The target is a BrnT family toxin from Actinomycetes, possibly a single domain of it.

Target sequence: MYYDEGVGYRPIQWTERSEEHIARHGVTPEEVEEVVFSRPQWEALGRDDSTLVYGTTDAGRYLLVVLADSVAESEAWYVATARDMTQRERKLFVQKAR

Starting nanobody, numbered sequentially along its chain: QVQLVESGGGSVQAGGSLRLSCAASGNTFSIYAMGWFRQAPGKEREGVAALRVRYGSTYYADSVKGRFTVSLDNAKNTVYLQMNSLKPEDTALYYCAASVEKISSSLLRPEDYDYWGQGTQVTVSA

Folding the sequences together gives this model.
């Protein structure tokens, strides 16, 4: 599987800080990428113009990923946090995801 | 099984730019990640910039963030390192590396990479 630069695509730019932060929730960068760049997912607007992405990893794990615009790169995502969905969030995800 | 050939190194004055290229051949469908590493005399090899091939996510050392850009031309199986605003402390031998196995940690750890190029010298004078 190879990188695709299709229209509207925004790669994730990782930092040591963002990787360490999601590691506190037992989440790896690859899991975040699987959620953000695969279907089905449910996207919602978060606080302070953040983007919430609900989705599943290749292994079937249910995650919420919180994205912000990267300050260093105008066409990249910064991962503010990522964690397992709550039970309520999983119920909504099943109903809303595309 | 994977061969890597770097090019584009050279000498430049501080503030200048260079673009390094790394052409991959052989079993390129198995490549999981590609990265650029550097080693200055008397220092350990350090990660500079890398990308995970599947979705093109990138990772940068703090010392190069905002100045260097790693990119992939999938059609040519080539990874580039665009180096802008070069400083004398960027002087080093630059290596391209490829991993054919999943890396679940930072992409900037040399020990996680399976295949290496010969290196290309970058020299930045004051």
């Amino acid at each position: 599987m190879y990188y695709d630069e299709g229209v509207g695509y925004r790669p994730i730019q990782w930092t040591e800080r963002s990787e360490e932060h999601i590691a506190r929730h037992g989440v790896t960068p690859e899991e975040v990428e699987e959620v953000v760049f695969s279907r089905p997912q449910w996207e919602a607007l978060g606080r302070d113009d953040s983007t919430l992405v609900y989705g599943t990893t290749d292994a079937g794990r249910y995650l919420l990923v919180v994205l912000a615009d990267s300050v260093a790169e105008s066409e990249a995502w910064y991962v503010a946090t990522a964690r397992d969905m709550t039970q309520r969030e999983r119920k909504l995800f099943v109903q809303k995801a595309r | 099984q994977v061969q890597l050939v770097e090019s584009g190194g050279g000498s430049v004055q501080a503030g200048g730019s260079l673009r390094l290229s790394c052409a991959a051949s052989g079993n390129t469908f198995s490549i999981y990640a590609m990265g650029w590493f550097r080693q200055a005399p008397g220092k350990e090899r350090e990660g500079v910039a890398a990308l995970r091939v599947r979705y093109g996510s990138t990772y940068y050392a703090d010392s190069v963030k905002g100045r260097f850009t790693v990119s992939l031309d999938n059609a040519k199986n080539t990874v580039y390192l665009q180096m802008n605003s070069l400083k004398p402390e960027d002087t080093a031998l630059y290596y391209c590396a490829a991993s054919v196995e999943k890396i679940s940690s930072s992409l900037l750890r040399p020990e996680d990479y399976d295949y290496w190029g010969q290196g290309t010298q970058v020299t930045v004078s004051a």

All structures and binding outcomes here come from computation, and none has been measured.

## Position 29

What does F29→Y do in the binder's CDR1, where F29 has no steady contact with the target?

The edit is predicted to be neutral, so the starting nanobody remains the working design. Y29 only grazes target M1, probably too little for the added hydroxyl to matter.

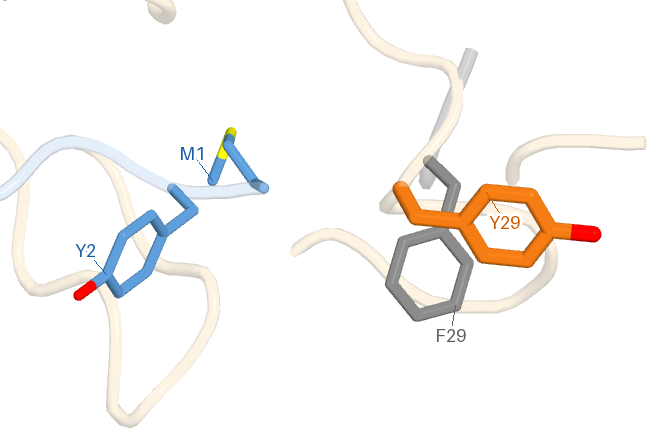
F29→Y near target M1 and Y2, with the old side chain gray, the new one orange and target residues blue. These views use one predicted model apiece and draw its polar contacts as dashes; the discussion ignores those that don't recur across predictions.

## Positions 52 and 57

How do R52→N and S57→M fare together in CDR2? Binder R52 packs against target E30 and E33 and forms a salt bridge with E33, while S57 lies against I12 and E33 and hydrogen-bonds to E33.

Predicted binding is weaker, and the candidate cannot be placed reliably on the target. Losing two polar partners of E33 is a plausible cause, though neither edit can be blamed individually.

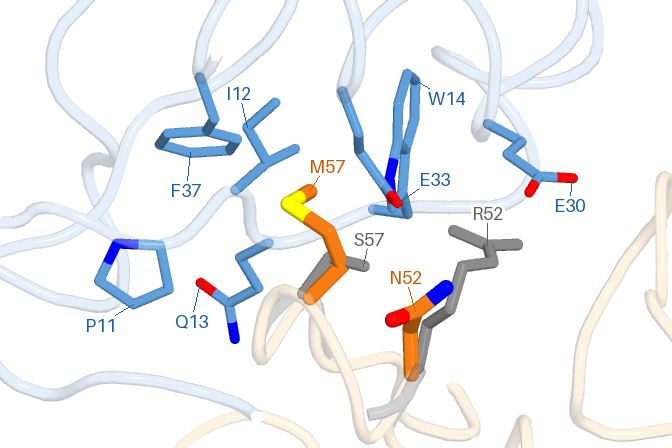
R52→N and S57→M laid onto the earlier pose, near target I12, E30 and E33.

## Position 55

What follows from Y55→V in CDR2? Binder Y55 rests on target E33 and F37, hydrogen-bonds to S38 and makes a backbone hydrogen bond with Y9.

Predicted affinity is lower, and the binding geometry becomes uncertain. Valine is hydrophobic but short, and probably cannot cover the helix surface that the ring reaches.

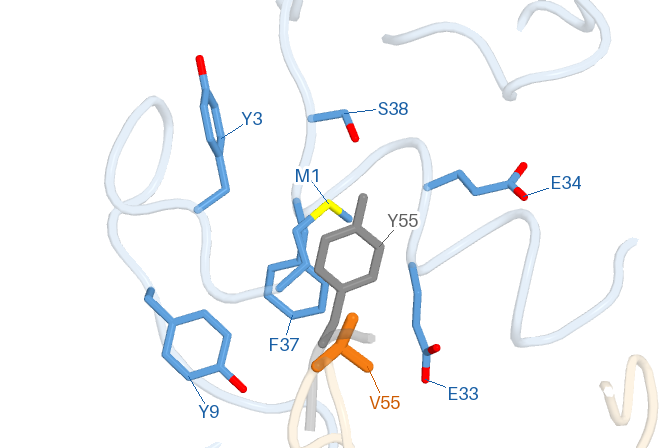
Y55→V near target Y9, E33, F37 and S38.

## Positions 59 and 105

What happens when Y59→F in CDR2 comes with S105→G in CDR3? Binder Y59 sits against target W14, and S105 just brushes E19.

The modelled interaction gets stronger, and both edits enter the working design. F59 packs against target W14, E19 and P29, while G105 skims P29. Binder D62 now rests against E16, and S106 loses its backbone hydrogen bond to E19. A ring without a hydroxyl may settle better beside tryptophan and proline, but this candidate cannot separate the two edits.

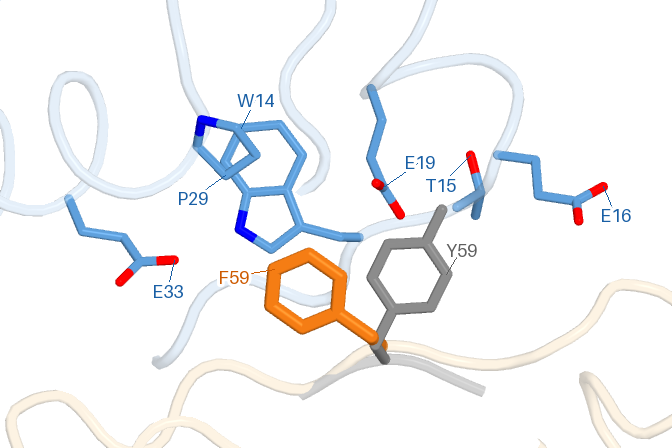
Y59→F among target W14, E19 and P29.

## Position 52

Can R52→Y supply what arginine does against target E30 and E33, including the salt bridge to E33?

Predicted affinity is much lower, with no dependable pose. Tyrosine offers bulk and a hydrogen-bond donor but no charge, so it is probably a poor partner for these two glutamates.

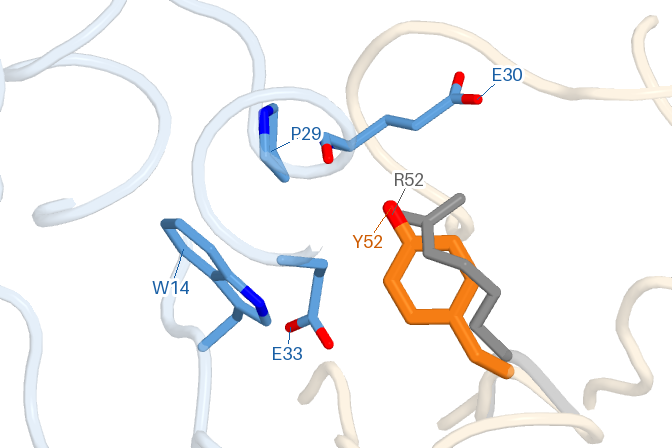
R52→Y near target W14, E30 and E33.

## Position 55 again

How does Y55→K compare? In the working design, binder Y55 lies across target E33, E34 and F37 and keeps its backbone hydrogen bond with Y9.

The edit is predicted to weaken binding greatly, and the model finds no convincing placement. Despite the nearby acids, lysine does not stand in for the ring. Taken with valine, this suggests a need for a broad, flat packing surface.

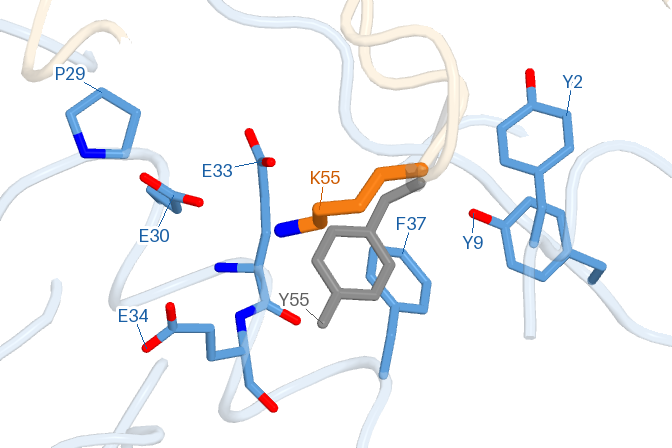
Y55→K laid onto the earlier pose, near target E33, E34 and F37.

## Positions 52 and 58

What comes of R52→K with T58→L in CDR2? Binder R52 holds the salt bridge to target E33, and the backbone of T58 hydrogen-bonds to those of I12 and W14 in a target strand.

Predicted binding is far weaker, and the pose is unresolved. Lysine keeps the charge but lacks arginine's flat, multi-donor tip, and leucine favors strand geometry less than threonine does. Either edit, or both, could be responsible.

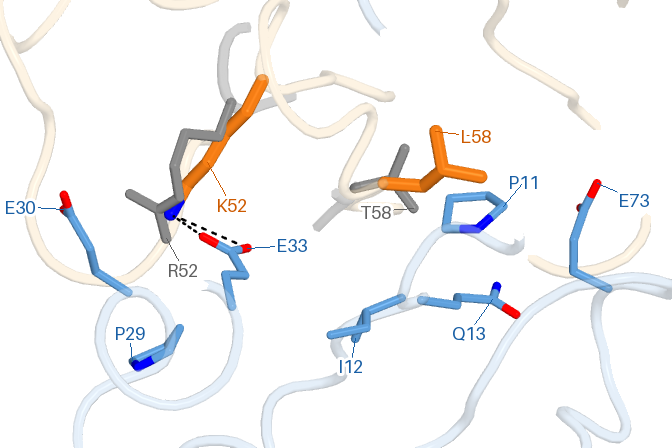
R52→K and T58→L near target I12, Q13, E30 and E33.

## Position 56

What is the effect of G56→D, at a CDR2 glycine that only grazes target Y9 and P11?

It is predicted to be strongly deleterious, leaving no trustworthy pose. Aspartate may be costly to bury beside these largely nonpolar residues, and the target's acidic N-terminal stretch could repel it.

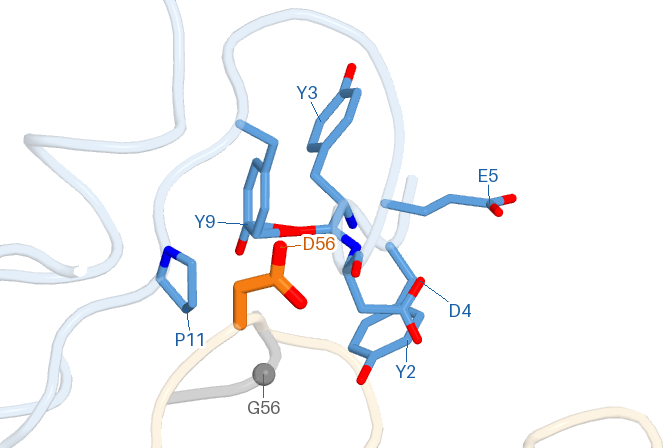
G56→D laid onto the earlier pose, near target D4, E5, Y9 and P11.

## Positions 56 and 114

And what of G56→L with D114→Q? Binder G56 has only its faint contacts with target Y9 and P11, and D114 in CDR3 has no steady ones.

Predicted affinity is higher, and both edits are carried forward. L56 packs against target Y3, while Q114 still makes no lasting contact. Added hydrophobic packing may help, as may removing a negative charge from a binder facing an acidic target; their shares are unknown.

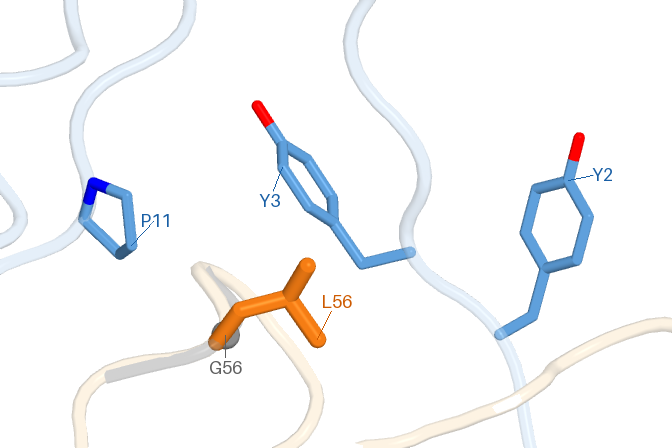
G56→L near target Y2, Y3 and P11.

## Position 32

How does Y32→D fare in CDR1, where binder Y32 leans on target E30 and hydrogen-bonds to it?

The edit is predicted to be beneficial and joins the working design. D32 has no steady target contact. Elsewhere, binder S104 gains a backbone-to-backbone hydrogen bond with E30 and S106 a hydrogen bond to E19, while R54 loses its salt bridge with target D58. Removing the ring may let CDR3 settle closer, so the gain appears indirect.

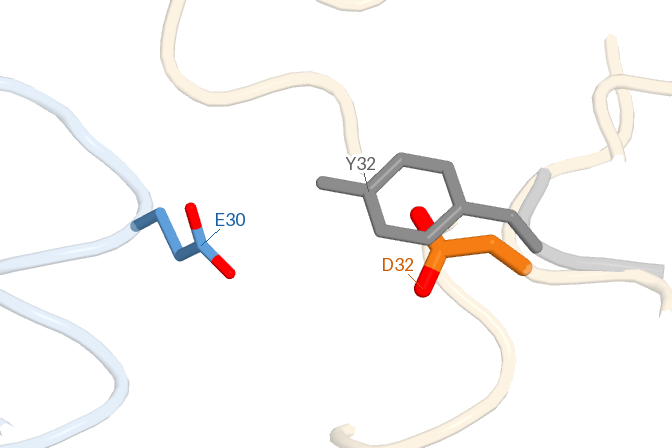
Y32→D near target E30.

## Position 59

What happens when F59→Y restores the hydroxyl to the binder ring that lies against target W14, E19 and P29?

The modelled interaction gets much weaker. Y59 keeps those neighbors and even adds hydrogen bonds to W14 and E33, so the contacts alone do not explain the drop. Burying the hydroxyl may cost more than its bonds repay. This single edit supports phenylalanine as a contributor to the earlier paired gain.

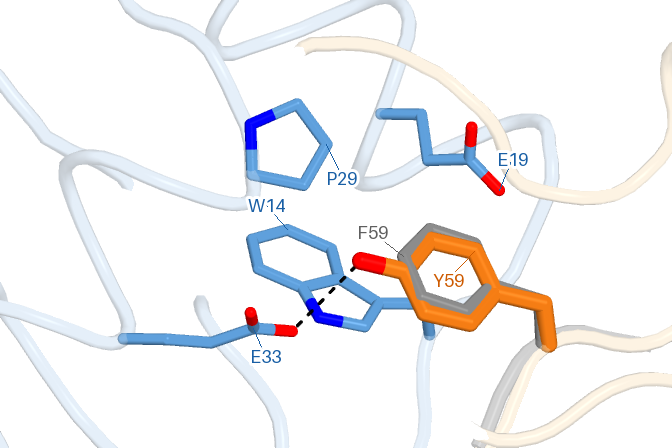
F59→Y among target W14, E19, P29 and E33.

## Position 56 again

Does L56→I make a difference? In the current model, binder L56 only lightly touches target Y9 and P11.

Predicted binding is weaker. I56 skims the same residues plus I12, which offers little explanation. Branching next to the backbone may suit this loop less well than glycine or leucine does.

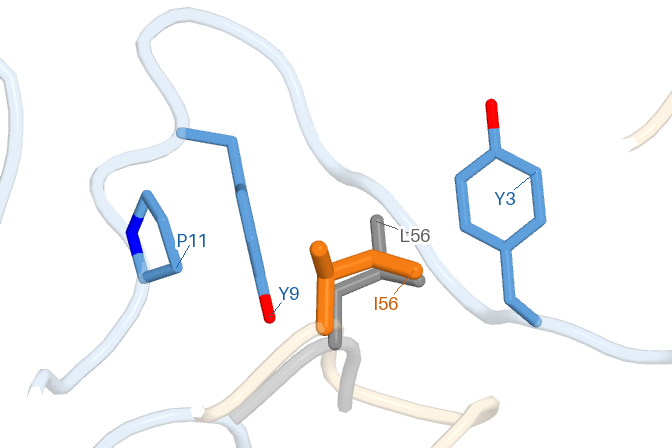
L56→I near target Y3, Y9 and P11.

## Position 102

What does K102→N do in CDR3? Binder K102 lies against target E30 and forms salt bridges with both E30 and D58.

The edit is predicted to strengthen binding, and the working design takes it on. N102 hydrogen-bonds to E30, binder R54 regains its salt bridge with target D58, and Y55 again packs against E34. The shorter, neutral side chain may satisfy E30 while leaving D58 free for R54.

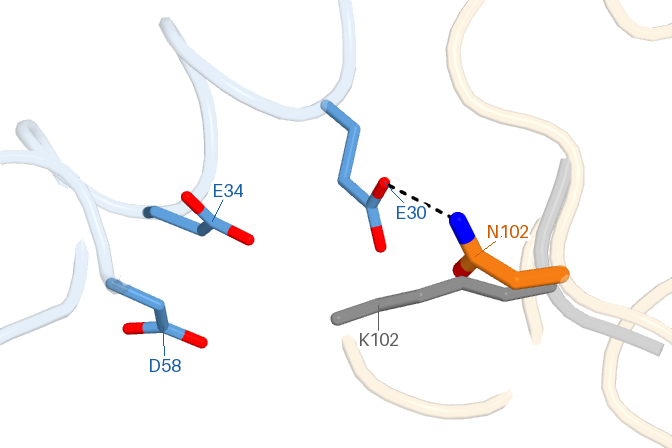
K102→N near target E30, E34 and D58.

## Position 58

Does T58→D matter, when binder T58 bonds to target I12 and W14 through its backbone?

Predicted affinity falls steeply, and no reliable pose emerges. A side chain can still influence backbone pairing: aspartate is a poor strand former, and its charge may also be unwelcome near target E73.

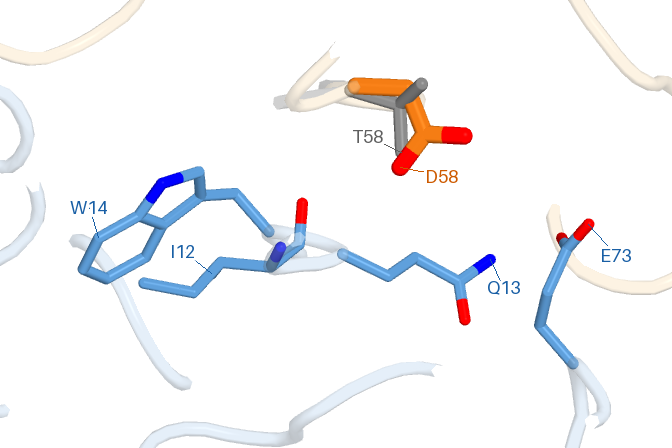
T58→D laid onto the earlier pose, near target I12, Q13, W14 and E73.

## Position 57

What follows from S57→G, where binder S57 sits against target E33 and hydrogen-bonds to it?

Predicted binding is much weaker. G57 makes only glancing contact with P11, I12 and E33. The lost hydroxyl is the likely cause, perhaps along with extra flexibility beside the paired strand.

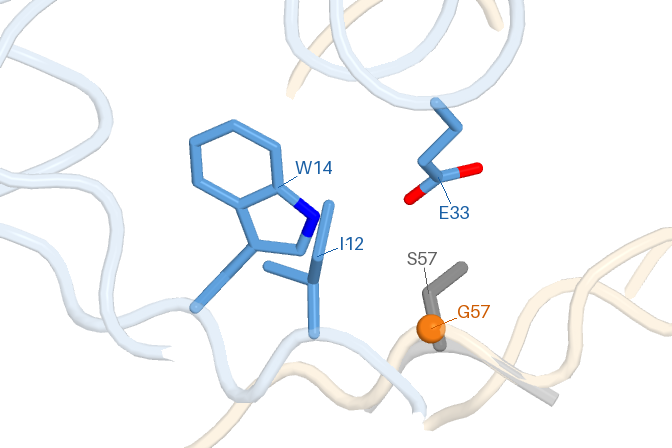
S57→G near target I12, W14 and E33.

## Position 104

How does S104→T compare in CDR3, where binder S104 makes a backbone-to-backbone hydrogen bond with target E30?

Predicted affinity is about the same, and the working design keeps serine. T104 preserves the bond, so an extra methyl seems to fit. Binder V53 and N74 pick up contacts with target M1, without evident benefit.

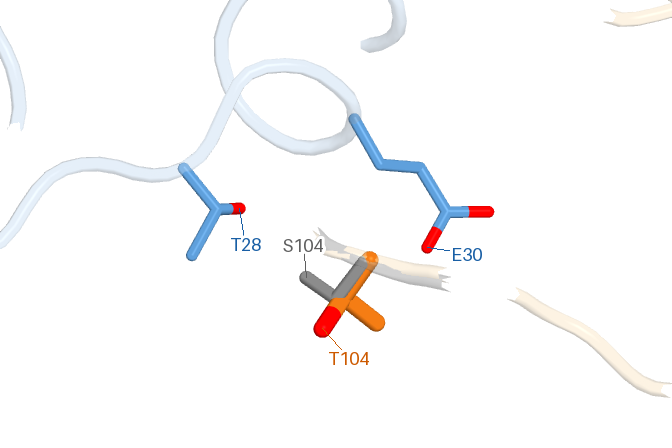
S104→T near target T28 and E30.

## Position 104 again

And how does S104→L fare at the same backbone link to target E30?

It is predicted to be deleterious. L104 keeps the bond and packs against E30, and binder M34, V53 and L72 reach target M1. However, R54 loses its salt bridge with target D58, and Y55 its contact with E34. The larger side chain may shift the binder away from more useful contacts.

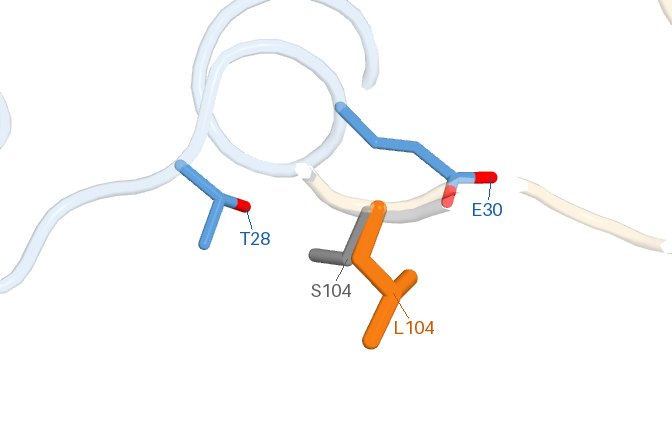
S104→L near target T28 and E30.

## The resulting design

The best design overall carries Y32→D, G56→L, Y59→F, K102→N, S105→G and D114→Q. Its predicted binding is far stronger than that of the starting nanobody, and its interface is modelled with confidence.

Its sequence: QVQLVESGGGSVQAGGSLRLSCAASGNTFSIDAMGWFRQAPGKEREGVAALRVRYLSTFYADSVKGRFTVSLDNAKNTVYLQMNSLKPEDTALYYCAASVENISGSLLRPEDYQYWGQGTQVTVSA

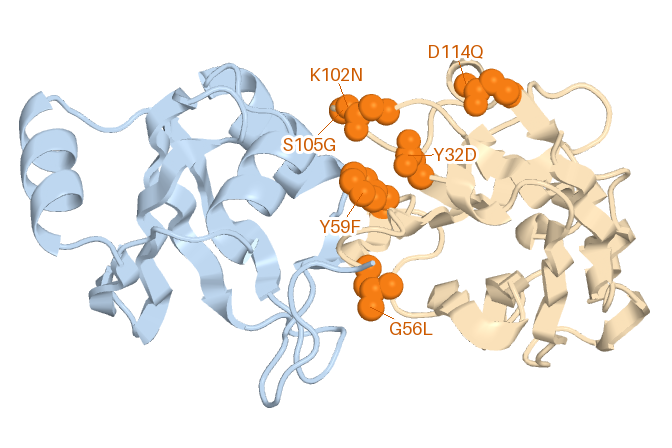
The whole final complex, with the target pale blue, the binder pale orange and side chains that differ from the start as orange spheres.

## What the target wants

The predictions favor a binder that uses CDR2 to grip the target's acidic helix around E30 and E33 and pair with the strand from I12 to W14. Target E33 is best served by binder R52 and the small hydroxyl of S57. Position 55 favors an aromatic ring across E33, E34 and F37, and position 59 a ring without a hydroxyl against W14, E19 and P29. Strand-friendly T58 and framework Y60 provide the backbone pairing.

Around this core, the predictions favor leucine at binder position 56, aspartate over tyrosine at 32, and serine or threonine at 104. Neutral N102 hydrogen-bonds to target E30, while R54 pairs with target D58 and S106 bonds to E19.

They disfavor replacing binder R52, Y55 or S57, placing aspartate at 56 or 58, and using isoleucine at 56, tyrosine at 59 or leucine at 104. Although the target surface is acidic, lysine is not favored at 55 or 102, and extra contacts with target M1 bring no predicted gain.